The starting design is an antibody Fv against an excisionase from Comamonadaceae, possibly a single domain of that protein. The structures are models, and every effect on binding is a prediction drawn from them rather than a measurement.

Target sequence: MKHTETSETRADANVPALGPEWIRAEKYFELTGTPVETVRHYKKQGWWLPGKHIATVANRLHVNIKEADAWISKQAKNSQRA

Starting design: VH: EVQLQQSGAELVKPGASVKLSCTASGFTVSDYFMHWVKQRPEQGLEWIGRIFLEYGLIKYDPKFQGKATITADTSSNTAYLQLSSLTSEDTAVYYCARLFASSYWGQGTTLTVSS VL: DIVLTQSQKFMSTSVGDRVSVTCKASQNIMSNFAWYQQKPGQSPKALIYSASKRHSGVPDRFTGSGSGTDFTLTISNVQSEDLAEYFCQQNGGGSYTFGGGTKLEIK

Predicted complex (target, then binder):
């Protein structure tokens, strides 16, 4: 369903202080086996949203590990048919 | 060096529960996904689930929902797999592991469920 | 769930040969794919991650290739110690399913 994006950031917009659940895409790959190219694909498809699942800080891609995990879990449940 | 030392073999009766352990050395268990994998003769490998204790992230394969409970304890640096309502289908070798780019496997624990 | 099919349950080869083990995914998983080796009586050992990247310490005669749905592990110059079962695994879906395995015998 359509929802309001929480914030839209310009090129030099603040580099937000990322909390501990935000990890670099390379670390996310080490932990989950998910290649960085897959993360970029999810971003390109609009499945992972800036400010929620992904963020770019100092030109480095980061993943919110808790939001990413929640998204993946919803995909498994959406396979429905008990 | 990284090592995963699993608890010893178990012989249990149908209907019981069992808790298997996996003690890590060379890394802190809460800093990685700790996976559990089941292997039966001629059946290959089945992924059970995993835990990332630091963020409280736990996930199971649907086939093991309700059967398996995965926990971990940072003070003992140990991950656990509890299996409930045991049947002969639960007779298997169980591995704990880190997977993918940082892959390490325990030696396996043999569980036998027998009347 | 994503199903991985290793259509060859058994393969036989000789020292010095080149052999290929195949694995097919039921849907596109890009490069979210790994290969494992399990020698008799031992725990599985990772060989390949991200479809084509060798894990540290793995000899370069082991080569992973493919993306999408079709993946291949090629073992060149087969050695007697390569007697093992080889499993594929995917991490492109919610569960981390394995293929059924391919047992490699060395004559």
């Amino acid at each position: 369903m359509k929802h309001t994006e929480t914030s839209e950031t310009r090129a030099d917009a603040n580099v937000p202080a990322l909390g501990p659940e935000w990890i670099r895409a390379e670390k996310y790959f080490e932990l989950t086996g998910t290649p960085v190219e897959t993360v970029r694909h999810y971003k390109k498809q609009g499945w992972w949203l800036p400010g929620k699942h992904i963020a770019t800080v100092a030109n480095r891609l980061h993943v919110n590990i808790k939001e990413a995990d929640a998204w993946i879990s919803k995909q498994a449940k959406n396979s429905q048919r008990a | 060096e990284v090592q995963l030392q699993q608890s010893g073999a178990e012989l249990v009766k149908p209907g019981a529960s069992v808790k298997l352990s996996c003690t890590a050395s060379g890394f802190t268990v809460s800093d990685y996904f700790m996976h559990w994998v089941k292997q039966r003769p001629e059946q290959g490998l089945e992924w059970i689930g995993r835990i990332f204790l630091e963020y409280g992230l736990i996930k199971y394969d649907p086939k093991f929902q309700g059967k398996a409970t995965i926990t971990a304890d940072t003070s003992s640096n140990t991950a656990y797999l509890q299996l409930s309502s045991l049947t002969s289908e639960d007779t298997a070798v169980y591995y704990c592991a880190r997977l993918f780019a940082s892959s390490y496997w325990g030696q396996g624990t043999t569980l036998t469920v027998s009347s | 769930d994503i199903v991985l099919t290793q259509s060859q349950k058994f393969m036989s080869t000789s020292v010095g040969d080149r052999v290929s083990v195949t694995c097919k995914a039921s849907q596109n998983i890009m490069s979210n794919f790994a290969w494992y080796q399990q020698k008799p009586g031992q725990s599985p050992k990772a060989l390949i991650y991200s479809a084509s990247k060798r894990h540290s310490g793995v000899p370069d005669r082991f080569t992973g290739s493919g993306s999408g749905t079709d993946f291949t592990l090629t073992i060149s110059n087969v050695q007697s110690e390569d007697l093992a079962e080889y499993f594929c695994q995917q991490n492109g879906g919610g569960s981390y399913t394995f293929g059924g395995g391919t047992k490699l015998e060395i004559k």

Binder residues carry H: or L: for the heavy or light chain, numbered sequentially along each chain, and target residues have no prefix. The Fv sits over a helix ending in F29 to T32, the loop after it, and a second helix bearing I65, K66 and D69.

H:Y32, H:F33, H:F52 and H:F100 gather around L31 and T32, with H:Y32 also hydrogen-bonding to E30. H:Y55 and H:L57 lie against I65 and K66, and H:R50 forms a salt bridge with D69. H:A101 and L:Y49 rest on F29, L:M30 meets H41, and L:N91 hydrogen-bonds to the backbone of T32 and G33.

Each mutant is compared with the parent, the best design up to that point.

## Mutant 1

H:F33M + H:F100L replaces two rings, the first lying on L31, T32 and I65, the second on T32 and G33. Carrying both, the binder is predicted to bind far worse than the parent. No reliable pose emerges. Flexible aliphatic chains may cover this patch less well than flat rings, though either substitution could be responsible.

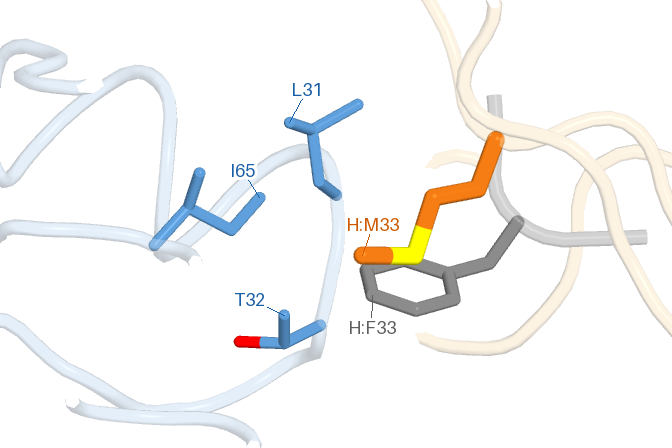
H:F33M beside target L31, T32 and I65, with the old side chain gray, the new one orange and the target's residues blue. These views use one predicted model apiece and draw its polar contacts as dashes; the description keeps to bonds found in a majority of the models.

## Mutant 2

H:Y55F + L:N32L alters a tyrosine that hydrogen-bonds to the P20 backbone and contacts P20, E21, I65 and K66, and an asparagine that grazes T34, P35 and T38. With these introduced, predicted affinity holds steady. H:F55 rests on E21, I23 and I65, and L:L32 on T34. The hydroxyl seems dispensable, unless the leucine offsets its loss.

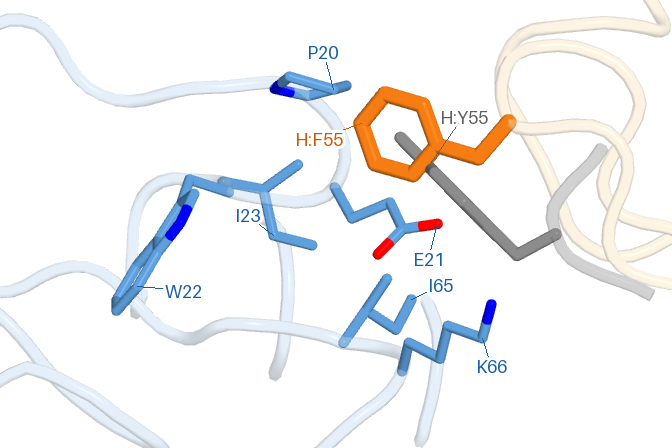
H:Y55F with target P20, E21, W22, I23, I65 and K66.

## Mutant 3

H:S102N + L:G94L enlarges two residues that only brush E30 and I72, respectively. The pair appears to improve modeled binding and becomes the parent. H:N102 stays marginal, while L:L94 settles against S73 and A76. Covering more of that helix with a nonpolar side chain is the likelier source of the gain.

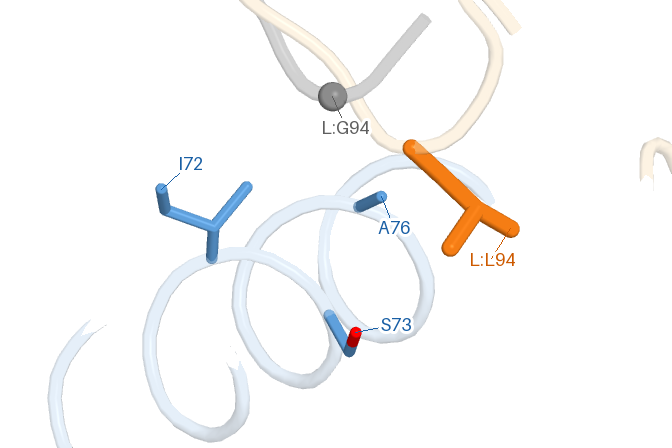
L:G94L with target I72, S73 and A76.

## Mutant 4

L:S50Y + L:N91L changes a serine at the fringe of F29, G33 and P35, and the asparagine bonded to the T32 backbone. The predicted direction for binding is downward. L:Y50 reaches P35 and hydrogen-bonds to T38, but L:L91 makes little contact and the pose moves. Despite new peripheral contacts, H:F33 leaves T32 and H:L57 leaves K66 and D69. The bulky tyrosine may be pushing the Fv off its seat.

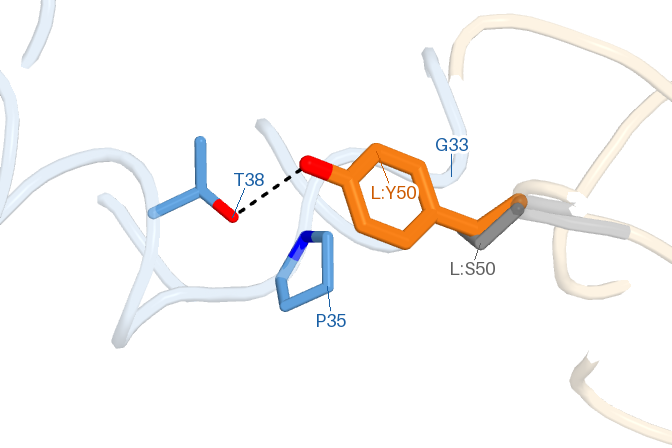
L:S50Y with target G33, P35 and T38, the old binder overlaid on the new pose.

## Mutant 5

H:Y55F + H:F100Y removes the hydroxyl bonded to the P20 backbone and adds one to the ring over T32 and G33. Predicted binding after the exchange remains comparable. Both rings keep their packing partners, suggesting that the ring matters more than the hydroxyl at each position.

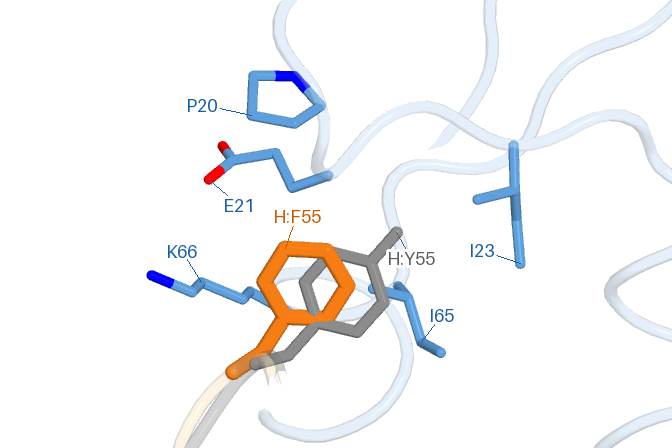
H:Y55F with target P20, E21, I23, I65 and K66.

## Mutant 6

H:F33L + H:R50Q + H:L57A alters the ring on L31, T32 and I65, the salt bridge to D69, and the leucine on I65, K66 and D69. Carrying all three, the binder is expected to bind much more weakly than the parent. The model finds no dependable pose. Losing a charge pair and nonpolar bulk together plausibly undoes the grip on this helix, but the blame cannot be divided.

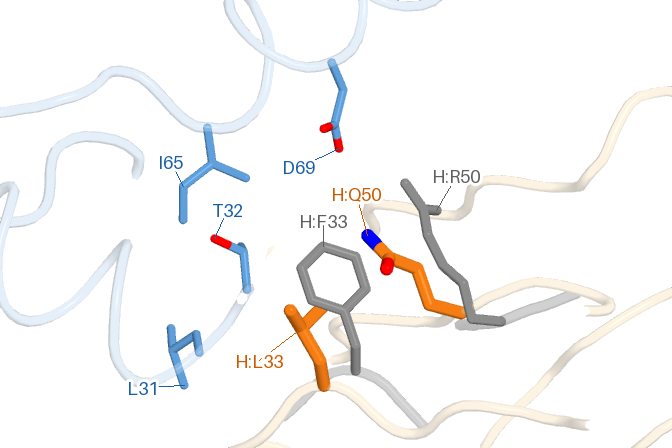
H:F33L + H:R50Q with target L31, T32, I65 and D69.

## Mutant 7

H:F100H + L:S50L changes the ring over T32 and G33 and the serine skirting F29, G33 and P35. With these in place, computed affinity falls. H:H100 keeps its packing and hydrogen-bonds to the T32 backbone, while L:L50 meets F29 and P35. The added contacts do not explain the decline, though burying a polar ring or crowding L:50 might.

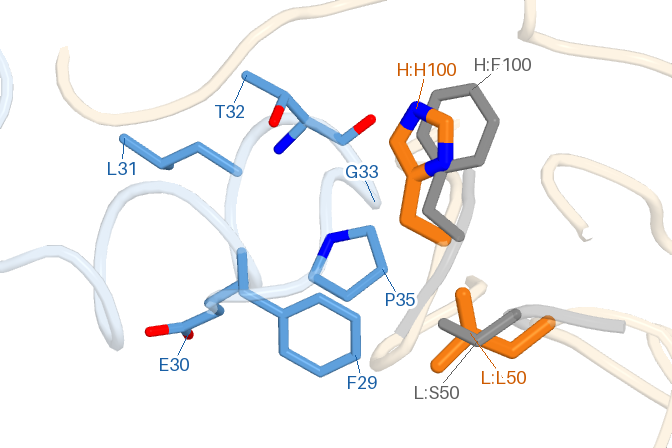
H:F100H + L:S50L with target F29, E30, L31, T32, G33 and P35.

## Mutant 8

H:D31N + H:L57F + H:R98T replaces the leucine on I65, K66 and D69, along with charged residues that scarcely reach L31 and E30, respectively. The set appears to impair predicted binding severely. No pose is trustworthy. A ring may fit poorly at H:57, or H:R98, at the base of CDR-H3, may be needed to support that loop.

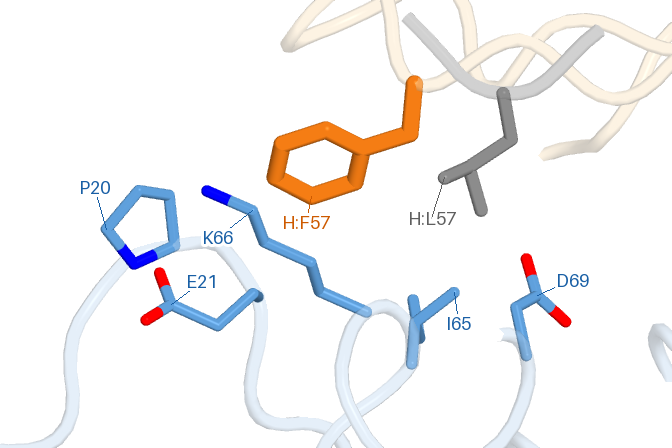
H:L57F with target P20, E21, I65, K66 and D69.

## Mutant 9

H:F52Y + L:G93N adds a hydroxyl to a ring on L31 and a side chain to a glycine near I72. Predicted binding moves sharply downward. H:Y52 touches L31 and I65, and L:N93 stays peripheral. New hydrogen bonds form elsewhere to E21 and T38, while packing on P20 and S73 is lost. These trades hardly account for so large a drop. The hydroxyl may be poorly accommodated, or CDR-L3 may need glycine's flexibility.

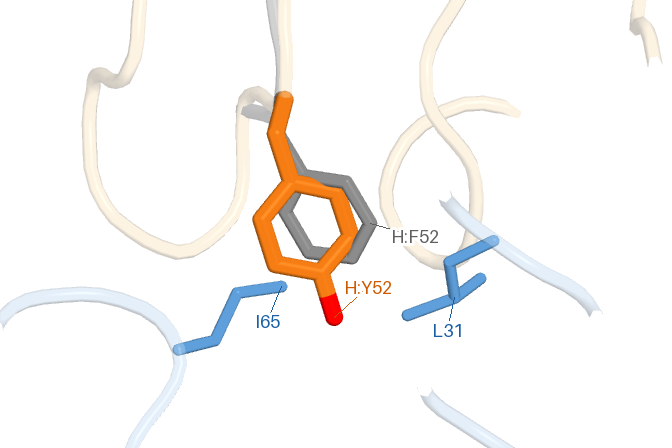
H:F52Y with target L31 and I65.

## Mutant 10

H:L57Y + L:Y49L changes the leucine on I65, K66 and D69 and the framework tyrosine on F29. Modeled binding after these substitutions deteriorates greatly. H:Y57 hydrogen-bonds to D69 but loses K66, H:Y55 loses its bond to P20, and L:L49 has no lasting contact. Uncovering F29 and crowding CDR-H2 are both plausible costs.

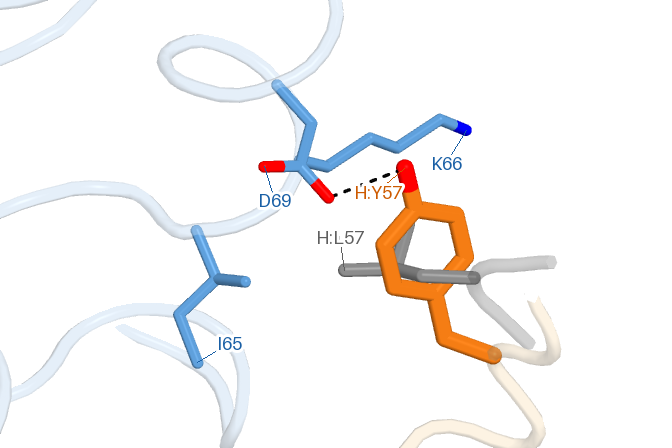
H:L57Y with target I65, K66 and D69.

## Mutant 11

H:A101P + L:N32L replaces the alanine on F29 and the asparagine grazing T34, P35 and T38. Carrying the pair, the binder is predicted to bind better, and it becomes the parent. H:P101 rests on E30, L:L32 covers T34 and T38, and H:F100 gains L31. Leucine suits the threonines' methyl groups, but it brought no net gain in mutant 2. Proline may therefore contribute, perhaps by stiffening CDR-H3.

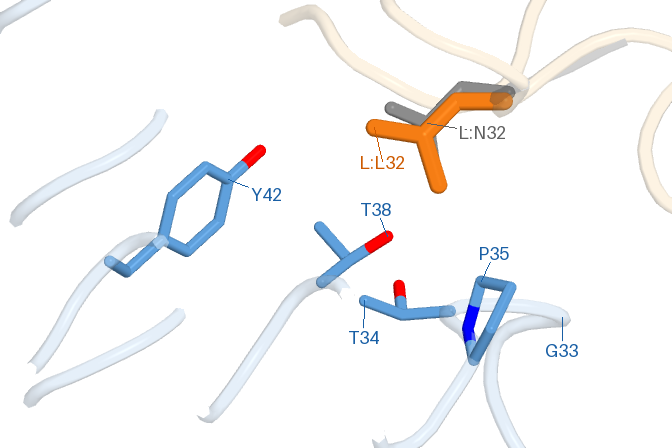
L:N32L with target G33, T34, P35, T38 and Y42.

## Mutant 12

H:Y55F + L:G93L removes the hydroxyl bonded to P20 and replaces the glycine near I72. With both introduced, predicted affinity drops. H:F55 keeps its packing, but L:L93 finds no stable partner. L:N91 loses its bonds to the T32 and G33 backbone, while L:Y96 picks up the one to T32. Since H:Y55F was tolerated earlier, a distorted CDR-L3 is the likelier cause.

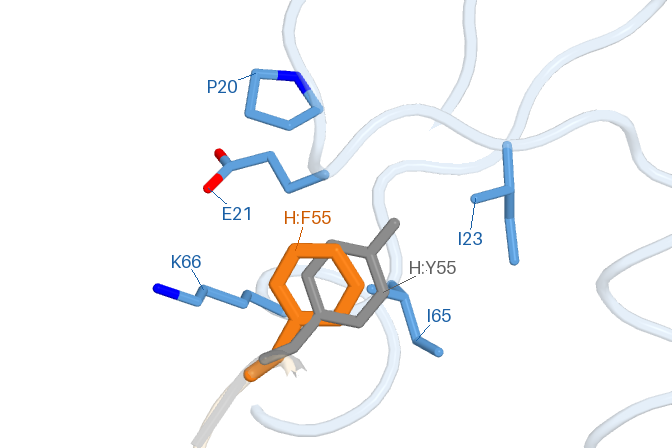
H:Y55F with target P20, E21, I23, I65 and K66.

## Mutant 13

H:I58L + L:G92K + L:S95P changes a glycine that brushes I72 and, on the heavy and light chains, two residues with no persistent target contact. The combination appears to improve computed binding and becomes the parent.

L:K92 only skims Y42, I72 and Q75, and the other two remain out of contact. However, L:L94 now lies on I72 and forms a backbone-to-backbone hydrogen bond with it, while contacts to K66, S73 and G33 lapse elsewhere. The effect seems indirect, possibly a better-shaped CDR-L3, and no single substitution can be credited.

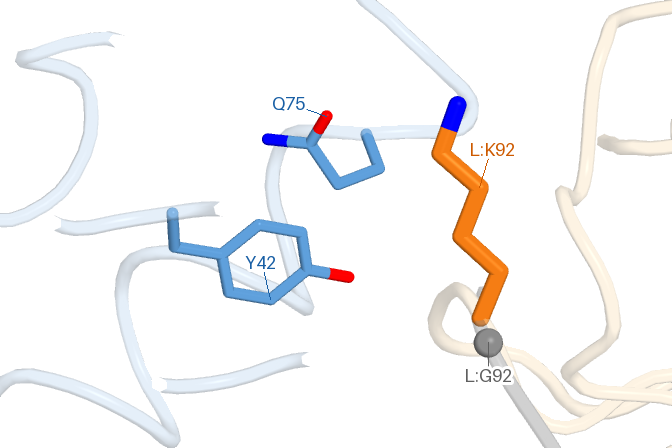
L:G92K with target Y42 and Q75.

## Mutant 14

H:D31L + H:R50V + L:S50A replaces an aspartate at the edge of L31, the arginine paired with D69, and a serine near G33 and P35. The predicted direction is steeply downward. The pose shifts, the backbone of H:L31 bonds to K27, and neither H:V50 nor L:A50 holds the target. As in mutant 6, the lost salt bridge is a leading suspect.

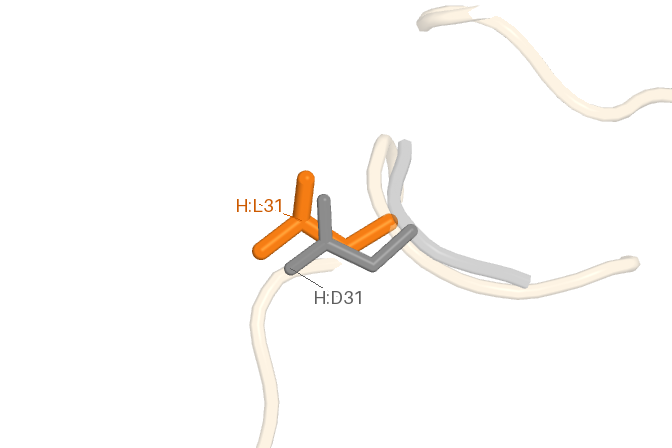
H:D31L, with the old binder overlaid on the new pose and no target residue near enough to draw.

## Mutant 15

H:F33I + H:P101F changes the ring on L31, T32 and I65 and the proline on E30. Predicted binding afterward deteriorates markedly. H:I33 retains only L31, and H:F101 meets F29. Hydrogen bonds appear to E30 and G33, but H:Y55 loses I65, and both H:L57 and H:K59 lose D69. Isoleucine seems too short to span the patch, although losing the proline may also matter.

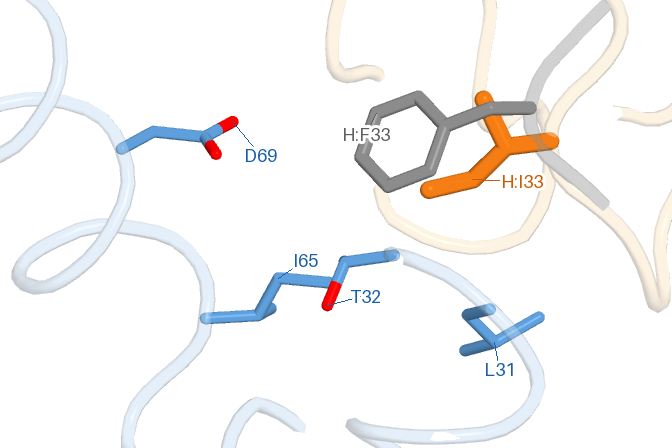
H:F33I with target L31, T32, I65 and D69.

## Mutant 16

H:D31K + H:Y55F reverses a charge at the edge of L31 and removes the hydroxyl bonded to P20. Carrying both, the binder is predicted to bind like the parent. H:K31 stays marginal, and H:F55 lies on P20, E21 and I65. Charge at H:31 seems unimportant, which points to the other substitutions in mutants 8 and 14.

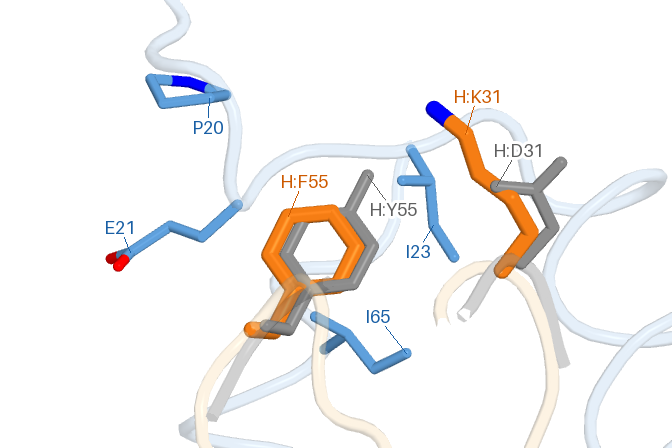
H:Y55F + H:D31K with target P20, E21, I23 and I65.

## Mutant 17

H:Y55F + L:M30L alters the same tyrosine and a methionine that now rests on Y42. With these introduced, expected affinity stays level. H:F55 covers P20, E21, I23 and I65, and L:L30 keeps Y42. One nonpolar chain apparently serves as well as the other against that ring.

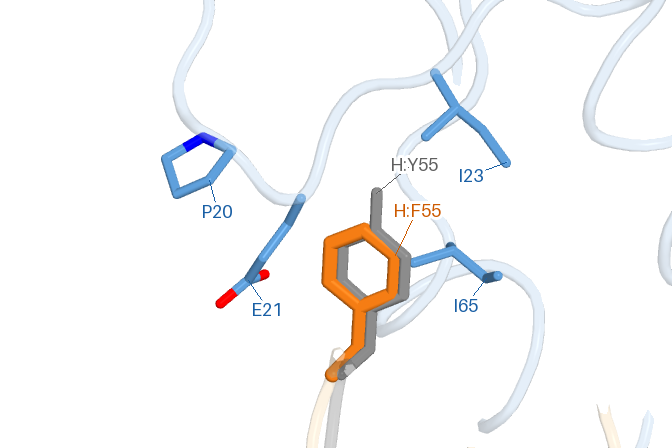
H:Y55F with target P20, E21, I23 and I65.

## Mutant 18

L:M30F + L:N91L replaces the methionine on Y42 and the asparagine bonded to the T32 backbone. The pair appears to have no real effect on predicted binding. L:F30 moves onto H41 and W47, while L:L91 makes no consistent contact. Either the hydrogen bond is expendable or the new aromatic packing compensates for it.

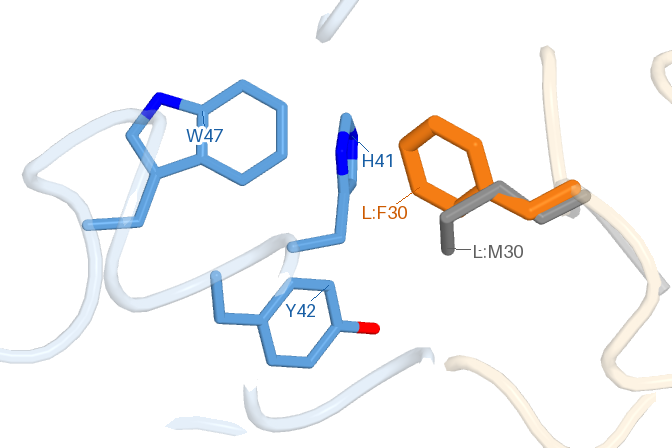
L:M30F with target H41, Y42 and W47.

## The resulting design

The best design is mutant 13, which carries H:I58L + H:A101P + H:S102N + L:N32L + L:G92K + L:G94L + L:S95P. It is predicted to bind far better than the start, with a confidently modeled interface.

Final design: VH: EVQLQQSGAELVKPGASVKLSCTASGFTVSDYFMHWVKQRPEQGLEWIGRIFLEYGLLKYDPKFQGKATITADTSSNTAYLQLSSLTSEDTAVYYCARLFPNSYWGQGTTLTVSS VL: DIVLTQSQKFMSTSVGDRVSVTCKASQNIMSLFAWYQQKPGQSPKALIYSASKRHSGVPDRFTGSGSGTDFTLTISNVQSEDLAEYFCQQNKGLPYTFGGGTKLEIK

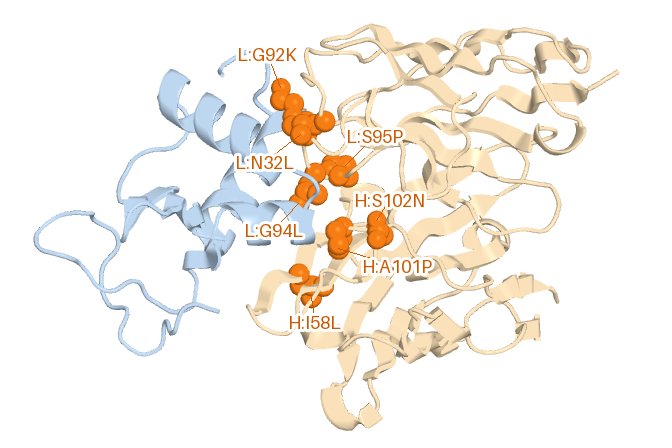
The final complex, with the target pale blue, the binder pale orange and side chains that differ from the start as orange spheres.

## What this target wants

Substitutions were always made in groups, so preferences at single positions are inferences. The predictions favor an aromatic core over L31, T32, G33 and I65, with phenylalanine at H:33 and H:52 and phenylalanine or tyrosine at H:100. They also favor either ring at H:55 and tyrosine at L:49 against F29. Around D69, they favor the salt bridge from H:R50, joined by H:K59, and a leucine at H:57.

At the margins, modeled gains accompany leucine at L:94 on I72, leucine at L:32 on T34 and T38, and prolines at H:101 and L:95. L:30 accepts several nonpolar side chains.

The predictions disfavor aliphatic replacements at H:33, removing the charge at H:50, shrinking or enlarging H:57, and replacing L:G93 or L:S50. Extra hydrogen bonds repeatedly appear in mutants predicted to bind worse, so they are a poor reason to disturb the core packing.